# Minibinder variants against mimivirus acetyltransferase R151

The target is the uncharacterized acetyltransferase R151 from Acanthamoeba polyphaga mimivirus.

Target sequence: MSNLSSLKKLMVGFLSRHNFSNRDYFSGETYLRTFDHYTIIDKVYTTKYGICMELNYVFHIILTNHHIPNYLVKCHKKKSNGDFYDLFHLAIIVELDGSKYFIDVGFGEHFIEPVELNHNSITGNIKVIFNQLENTNISTYDISTNNILILRVTDEPLNNIKHIESNYQKFFHSKPEEFPLCRVLFERKFDAKTNQYIPLVPDYQYIKKANY

Starting binder sequence: MRRRRPITAAEQARAAERFRERLRRLGEGLPFDPIDFSGLSPEVRSLVERFVRIIRTQGIDDPDEALASLERNLEAIARR

Computed backbone of the complex, before any changes:
Amino acid sequence: MSNLSSLKKLMVGFLSRHNFSNRDYFSGETYLRTFDHYTIIDKVYTTKYGICMELNYVFHIILTNHHIPNYLVKCHKKKSNGDFYDLFHLAIIVELDGSKYFIDVGFGEHFIEPVELNHNSITGNIKVIFNQLENTNISTYDISTNNILILRVTDEPLNNIKHIESNYQKFFHSKPEEFPLCRVLFERKFDAKTNQYIPLVPDYQYIKKANY
Amino acid sequence: MRRRRPITAAEQARAAERFRERLRRLGEGLPFDPIDFSGLSPEVRSLVERFVRIIRTQGIDDPDEALASLERNLEAIARR
């Protein structure tokens, strides 16, 4: 079995057993949780659901236990005004056979297989555009579907779990106007038979801005 | 059937301290007696057992952090 095929099998296996859900944001009691190695592994294994930071952290550990070179990265979504949100999305870069692959088991849609990180590469309906930040050695990748930018990935290892904890606490203390996942319940299950994410609750419209 | 009142935060902290010695011995590969869970709520017992399983499957890189994590989770239970 090829290394990429093994990686894809691990990814599908994880997606099939764990759902995306932001329900903890709406429950109140769960925002007391601390983002540490043992707490997050326990939470994801016990409940079978999580947000991006929880799911991708645990999958990062699974990959590491399988001796697959990988690292966590920050990703940012763009606001409607063109700026990026301060809150980051957490995801994974895997180095495999001289190539880099973007792995995301915590987005709740779009990502069903490893995404090769090369300029103009296409995986299914996902397109990758490479950039390099001027006057740095830091690369970024714009990941788009249907010509819509969904994530800007900063190719810089995030190796300090306290940075994740800070972002995690910021998310759970955010107001609805500060981040889209603070506005509506969003829950998705991955179905390996159809290779699709399936809503577990009806998707809600955003709350009207006049009540904002 | 009536359950006893919940274990206090102080009682849970003492149980966590006894558990700390067990984690240290497990991390060093030393044998240990089974943990005595008598007097602990089912929720506390379940948490401790799950943490022990995580440590056994992944090893202990930092036993002080493992214990600190358990203590934070015990404290969270005590506040509910």

Every structure here is computed rather than measured, as is every verdict on whether a change strengthens, weakens or maintains binding.

1. The first step changes S to M at position 69, in helix 3 of the binder. S69 hydrogen-bonds to target D36 and T39 and rests against target Y38. Predicted binding is far weaker, and the starting design remains the running best. The variant cannot be placed on the target with confidence, so the contacts of M69 are unknown. Methionine has no hydroxyl to make serine's hydrogen bonds, and it is probably too long for a position this close to the target.

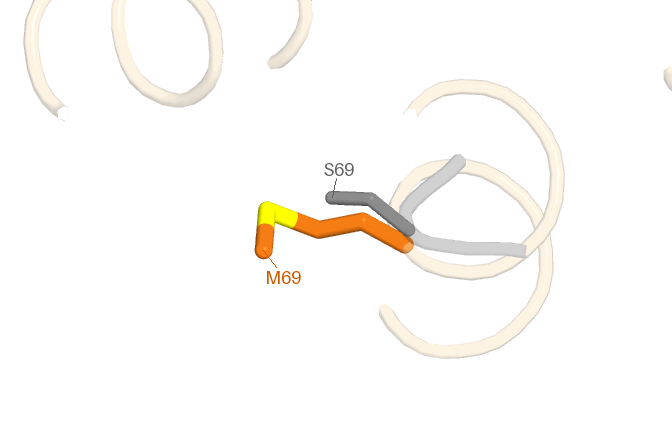
S to M at position 69, with the old binder laid onto the new pose and the old side chain in gray and the new in orange; target residues, blue in the close-ups, are too distant to be drawn here. Throughout, dashed lines are the polar contacts of just the one model drawn; a bond that most other predictions lack is treated as absent in the text.

2. Four changes come together: A to L at position 13, R to E at position 45, D to E at position 64 and N to Q at position 73. Of the old residues, only N73 in helix 3 has a steady contact, a hydrogen bond to target T39. The variant is a poorer predicted binder and is set aside. Q73 keeps the hydrogen bond and also packs against T39. At the binder's N-terminus, M1 now meets target A210 and N211, and R3 forms a salt bridge with target E29. These added contacts do not explain the decline, and no single change can be blamed.

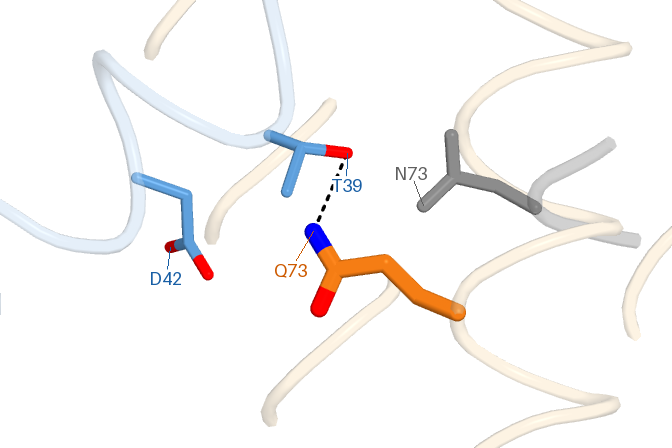
N to Q at position 73, shown with target T39 and D42.

3. In helix 3, the change is A to M at position 66, where the alanine's methyl group lies against target Y38. The modelled interaction gets weaker, so alanine stays. M66 still touches Y38, and binder R4 gains a salt bridge with target E29. In helix 2, however, binder F51 loses its packing against target D42, and binder I55 loses contact with Y38. The longer side chain may act as a wedge that holds the neighboring helix off the target.

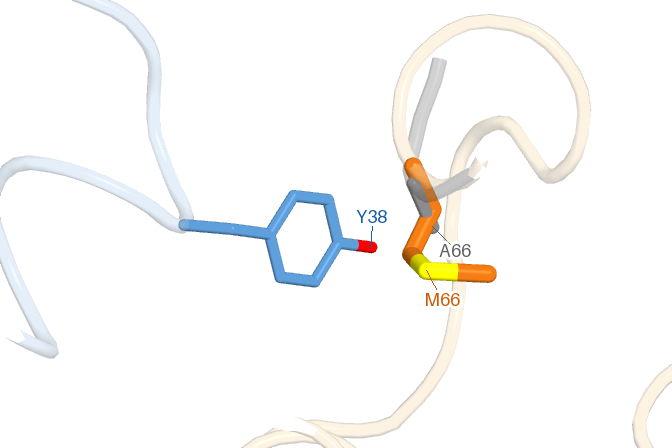
A to M at position 66, beside target Y38.

4. This step pairs L to Y at position 47 with I to K at position 54, both in helix 2. L47 only grazes target D42, whereas I54 sits against target Y38, I41 and D42. The pair is computed to be strongly unfavorable and is not kept. No reliable bound arrangement emerges. Lysine might in principle pair with D42, but putting a charge against the Y38 ring and I41 plausibly costs more than that would return. The bulkier residue at position 47 could also contribute.

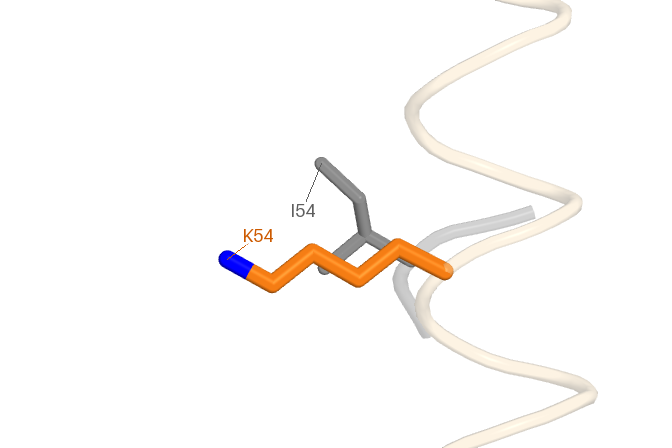
I to K at position 54, with the old binder overlaid on the new pose and no target residue near enough to draw.

5. Helix 2 takes four changes: F to H at position 51, I to F at position 54, I to M at position 55 and Q to Y at position 58. F51, I54 and I55 all press on target Y38, with F51 also reaching target D42 and I54 reaching both I41 and D42. Q58 lightly brushes target H37, I41, I61 and N65. Predicted binding is greatly reduced, and the running best stands. The placement is too uncertain to read contacts from. Reshaping so much of the hydrophobic face at once may spoil its fit around Y38, though the individual effects cannot be separated.

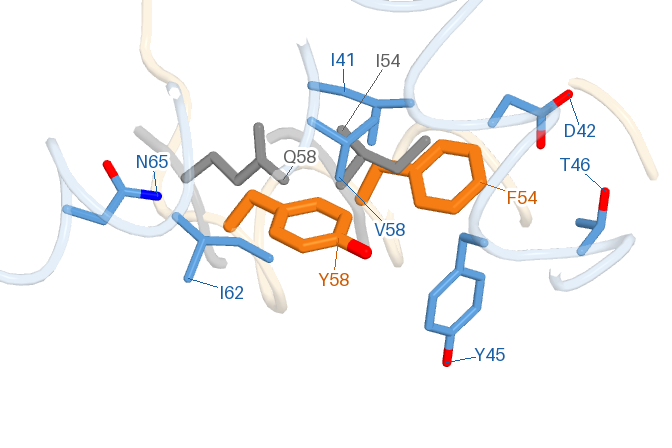
Q to Y at position 58 and I to F at position 54, with the old binder laid onto the new pose, near target I41, D42, Y45, T46, V58, I62 and N65.

6. The changes are I to Y at position 54 and S to R at position 69. I54 packs against target Y38, I41 and D42, while S69 touches Y38 and hydrogen-bonds to target D36 and T39. The result is a much poorer predicted binder, and neither change is carried forward. The model gives no trustworthy position for the binder. Both new side chains are larger than the old, so crowding around Y38 is a reasonable guess. That would agree with step 1, where enlarging position 69 alone is costly.

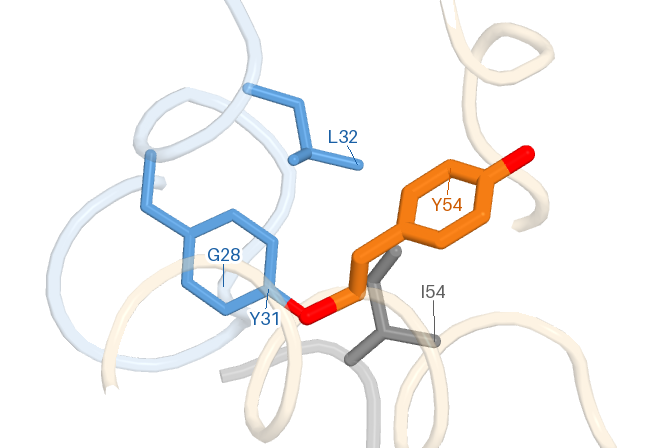
I to Y at position 54, with the old binder superimposed on the new pose and target G28, Y31 and L32 drawn.

7. Next come Q to V at position 58 in helix 2 and P to A at position 63 in helix 3. Q58 makes only glancing contact with target H37, I41, I61 and N65, and P63 has no lasting contact with the target. Predicted binding is much weaker, which leaves the running best as it is. There is no dependable complex to inspect. Valine is short and branched near the backbone, so it may suit the helix poorly while failing to reach the target. Losing the proline could also alter the start of helix 3.

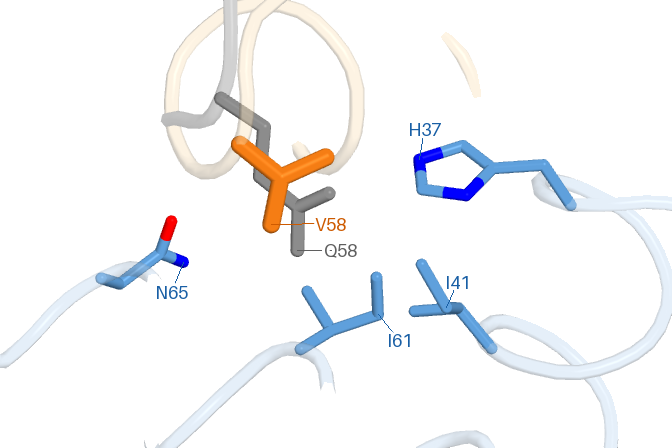
Q to V at position 58, with target H37, I41, I61 and N65.

8. The change N to Q at position 73 is now made alone, at the residue that hydrogen-bonds to target T39. It is computed to be highly unfavorable, and N73 is retained. The variant has no well-defined binding mode. Glutamine carries the same amide one methylene farther out, so reach may matter here. Yet Q73 keeps the hydrogen bond in step 2, where the loss is smaller, so its effect appears to depend on the rest of the sequence.

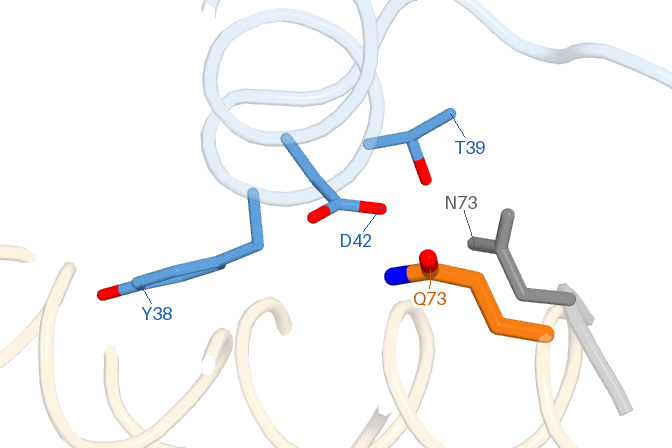
N to Q at position 73, shown with target Y38, T39 and D42.

9. In helix 1, the change is F to Y at position 19, a residue with no consistent target contact. The modelled interaction gets far weaker, and the change is dropped. The binder's position on the target becomes uncertain, and the contacts offer no explanation. The added hydroxyl might disturb packing among the binder's own helices in this sequence, but that is conjecture.

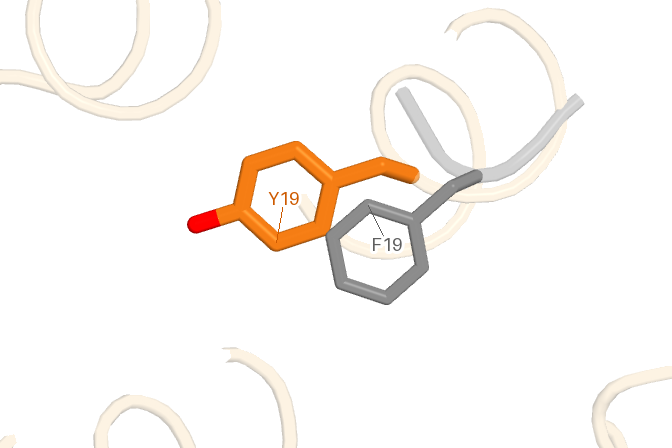
F to Y at position 19, with the old binder laid onto the new pose and no target residue within drawing range.

10. This step changes T to E at position 57, in helix 2, where the threonine makes no stable contact with the target. Predicted binding is probably reduced, so the starting design is still the running best. E57 also finds no steady partner, while binder R79 gains a contact with target Y31. Neither observation accounts for the apparent decline.

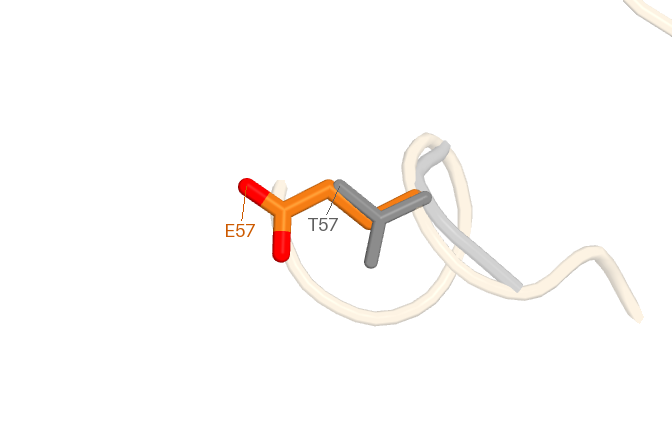
T to E at position 57, with no target residue close enough to show.

11. The change is Q to F at position 58, in helix 2. The glutamine only skims target H37, I41, I61 and N65. Predicted binding is far stronger, and this variant becomes the running best. F58 packs against target I41, Y45, I61, I62 and N65, a largely hydrophobic patch on the target's helices. A broad nonpolar ring probably covers this surface much better than a flexible, polar amide does. Valine in step 7 would have less reach, and tyrosine in step 5 adds a hydroxyl, but both come with other changes and cannot be judged alone.

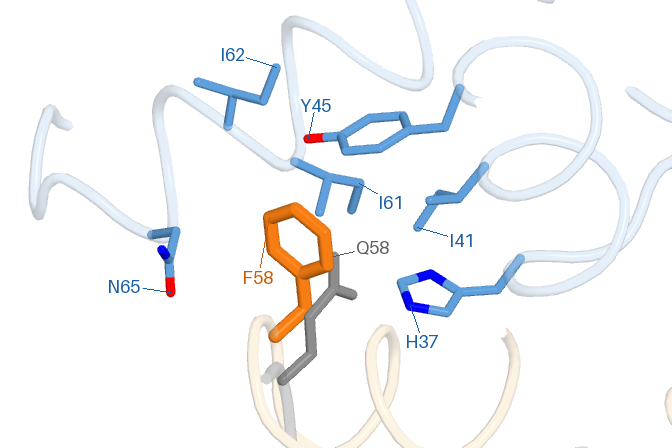
Q to F at position 58, among target H37, I41, Y45, I61, I62 and N65.

12. With F58 in place, the changes are T to Y at position 57 in helix 2 and E to Y at position 65 in helix 3. In the running best, binder T57 just reaches target N65, and binder E65 just reaches target Y38. The variant is a better predicted binder, and both changes are carried forward. Y57 makes a backbone hydrogen bond to target N65. Binder Y65 lies against target D36, H37 and Y38 and hydrogen-bonds to the backbone of H37. It also replaces a carboxylate that sits near the like charge of D36 in the starting design. Added packing and reduced repulsion are plausible reasons, although the gain belongs to the pair.

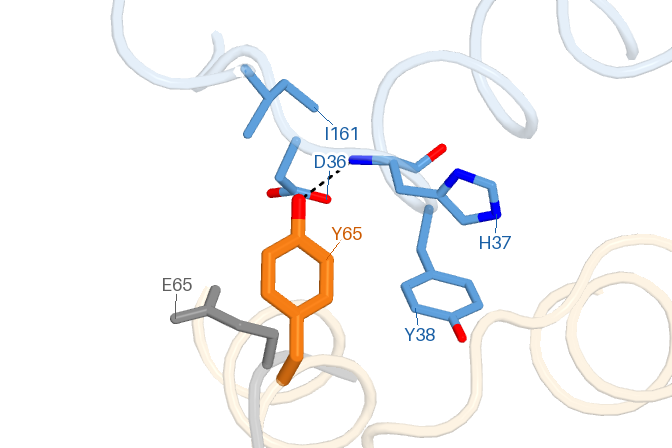
E to Y at position 65, with target D36, H37, Y38 and I161.

13. This step combines R to L at position 18, F to Y at position 19, R to E at position 24 and I to A at position 60. The first three lie in helix 1 and have no persistent target contact. Binder I60, in the loop between helices 2 and 3, packs against target H37 and Y38 and makes a backbone hydrogen bond to Y38. Predicted binding is improved, and all four changes enter the running best. A60 and Y19 each touch Y38 only faintly, and binder R50 trades packing against target T46 for a hydrogen bond to it. The contacts do not explain the gain, since the loop loses most of its hold. Y19, very unfavorable alone in step 9, is tolerated here, perhaps because the residues around it now differ.

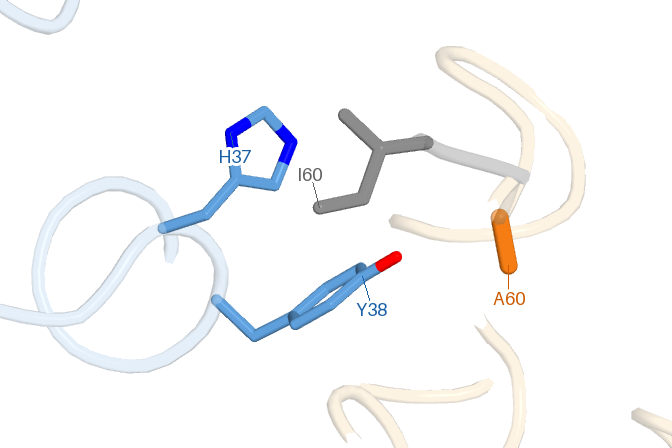
I to A at position 60, next to target H37 and Y38.

14. The change is A to Y at position 66, the helix 3 alanine that sits against target Y38. Predicted binding is sharply reduced, and the running best keeps its alanine. No convincing placement is found for the variant. Together with the milder loss from methionine in step 3, this suggests that there is room for only a small side chain between the helix and Y38.

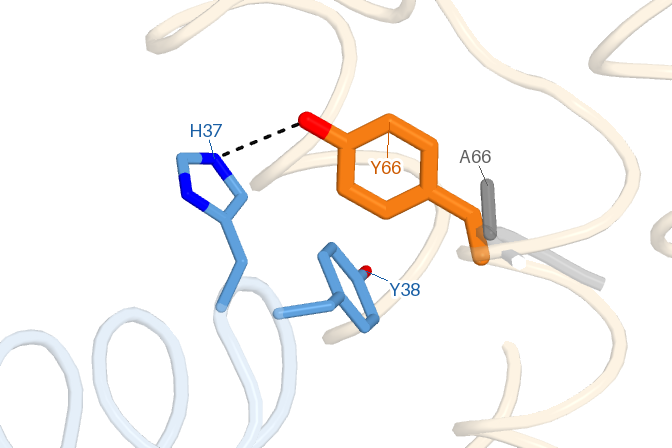
A to Y at position 66, shown with target H37 and Y38.

The best design overall is the one from step 13, a far better predicted binder than the start, with a confidently modelled interface. It differs from the start in carrying L18, Y19, E24, Y57, F58, A60 and Y65.

Final binder sequence: MRRRRPITAAEQARAAELYRERLERLGEGLPFDPIDFSGLSPEVRSLVERFVRIIRYFGADDPDYALASLERNLEAIARR

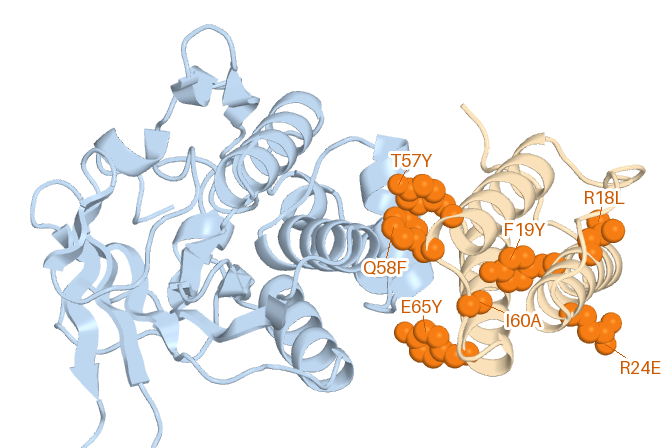
The whole final complex, with the target in pale blue, the binder in pale orange and the side chains that differ from the start as orange spheres.

The predictions favor a binder whose helices 2 and 3 fit closely around target Y38, with hydrophobic F51, I54 and I55 on one helix and small A66 and S69 on the other. The clearest gain comes from phenylalanine at binder position 58, facing target I41, Y45, I61 and N65. Tyrosine at binder position 65, along target D36, H37 and Y38, is favored in combination with tyrosine at 57.

The favored design also keeps its polar contacts. Binder R50 forms a salt bridge with target D42 and a hydrogen bond with T46, and binder R72 does the same with target D36 and T34, though neither arginine is varied here. Binder S69 supplies a short hydroxyl for target D36 and T39, and binder N73 a short amide for T39.

The predictions argue against bulk at binder positions 66 and 69 and against a longer amide at 73. Charged or aromatic replacements for binder I54 also look risky, although they appear only alongside other changes. Positions with little target contact still call for care, because the same change at binder position 19 is computed to be damaging in one sequence and acceptable in another.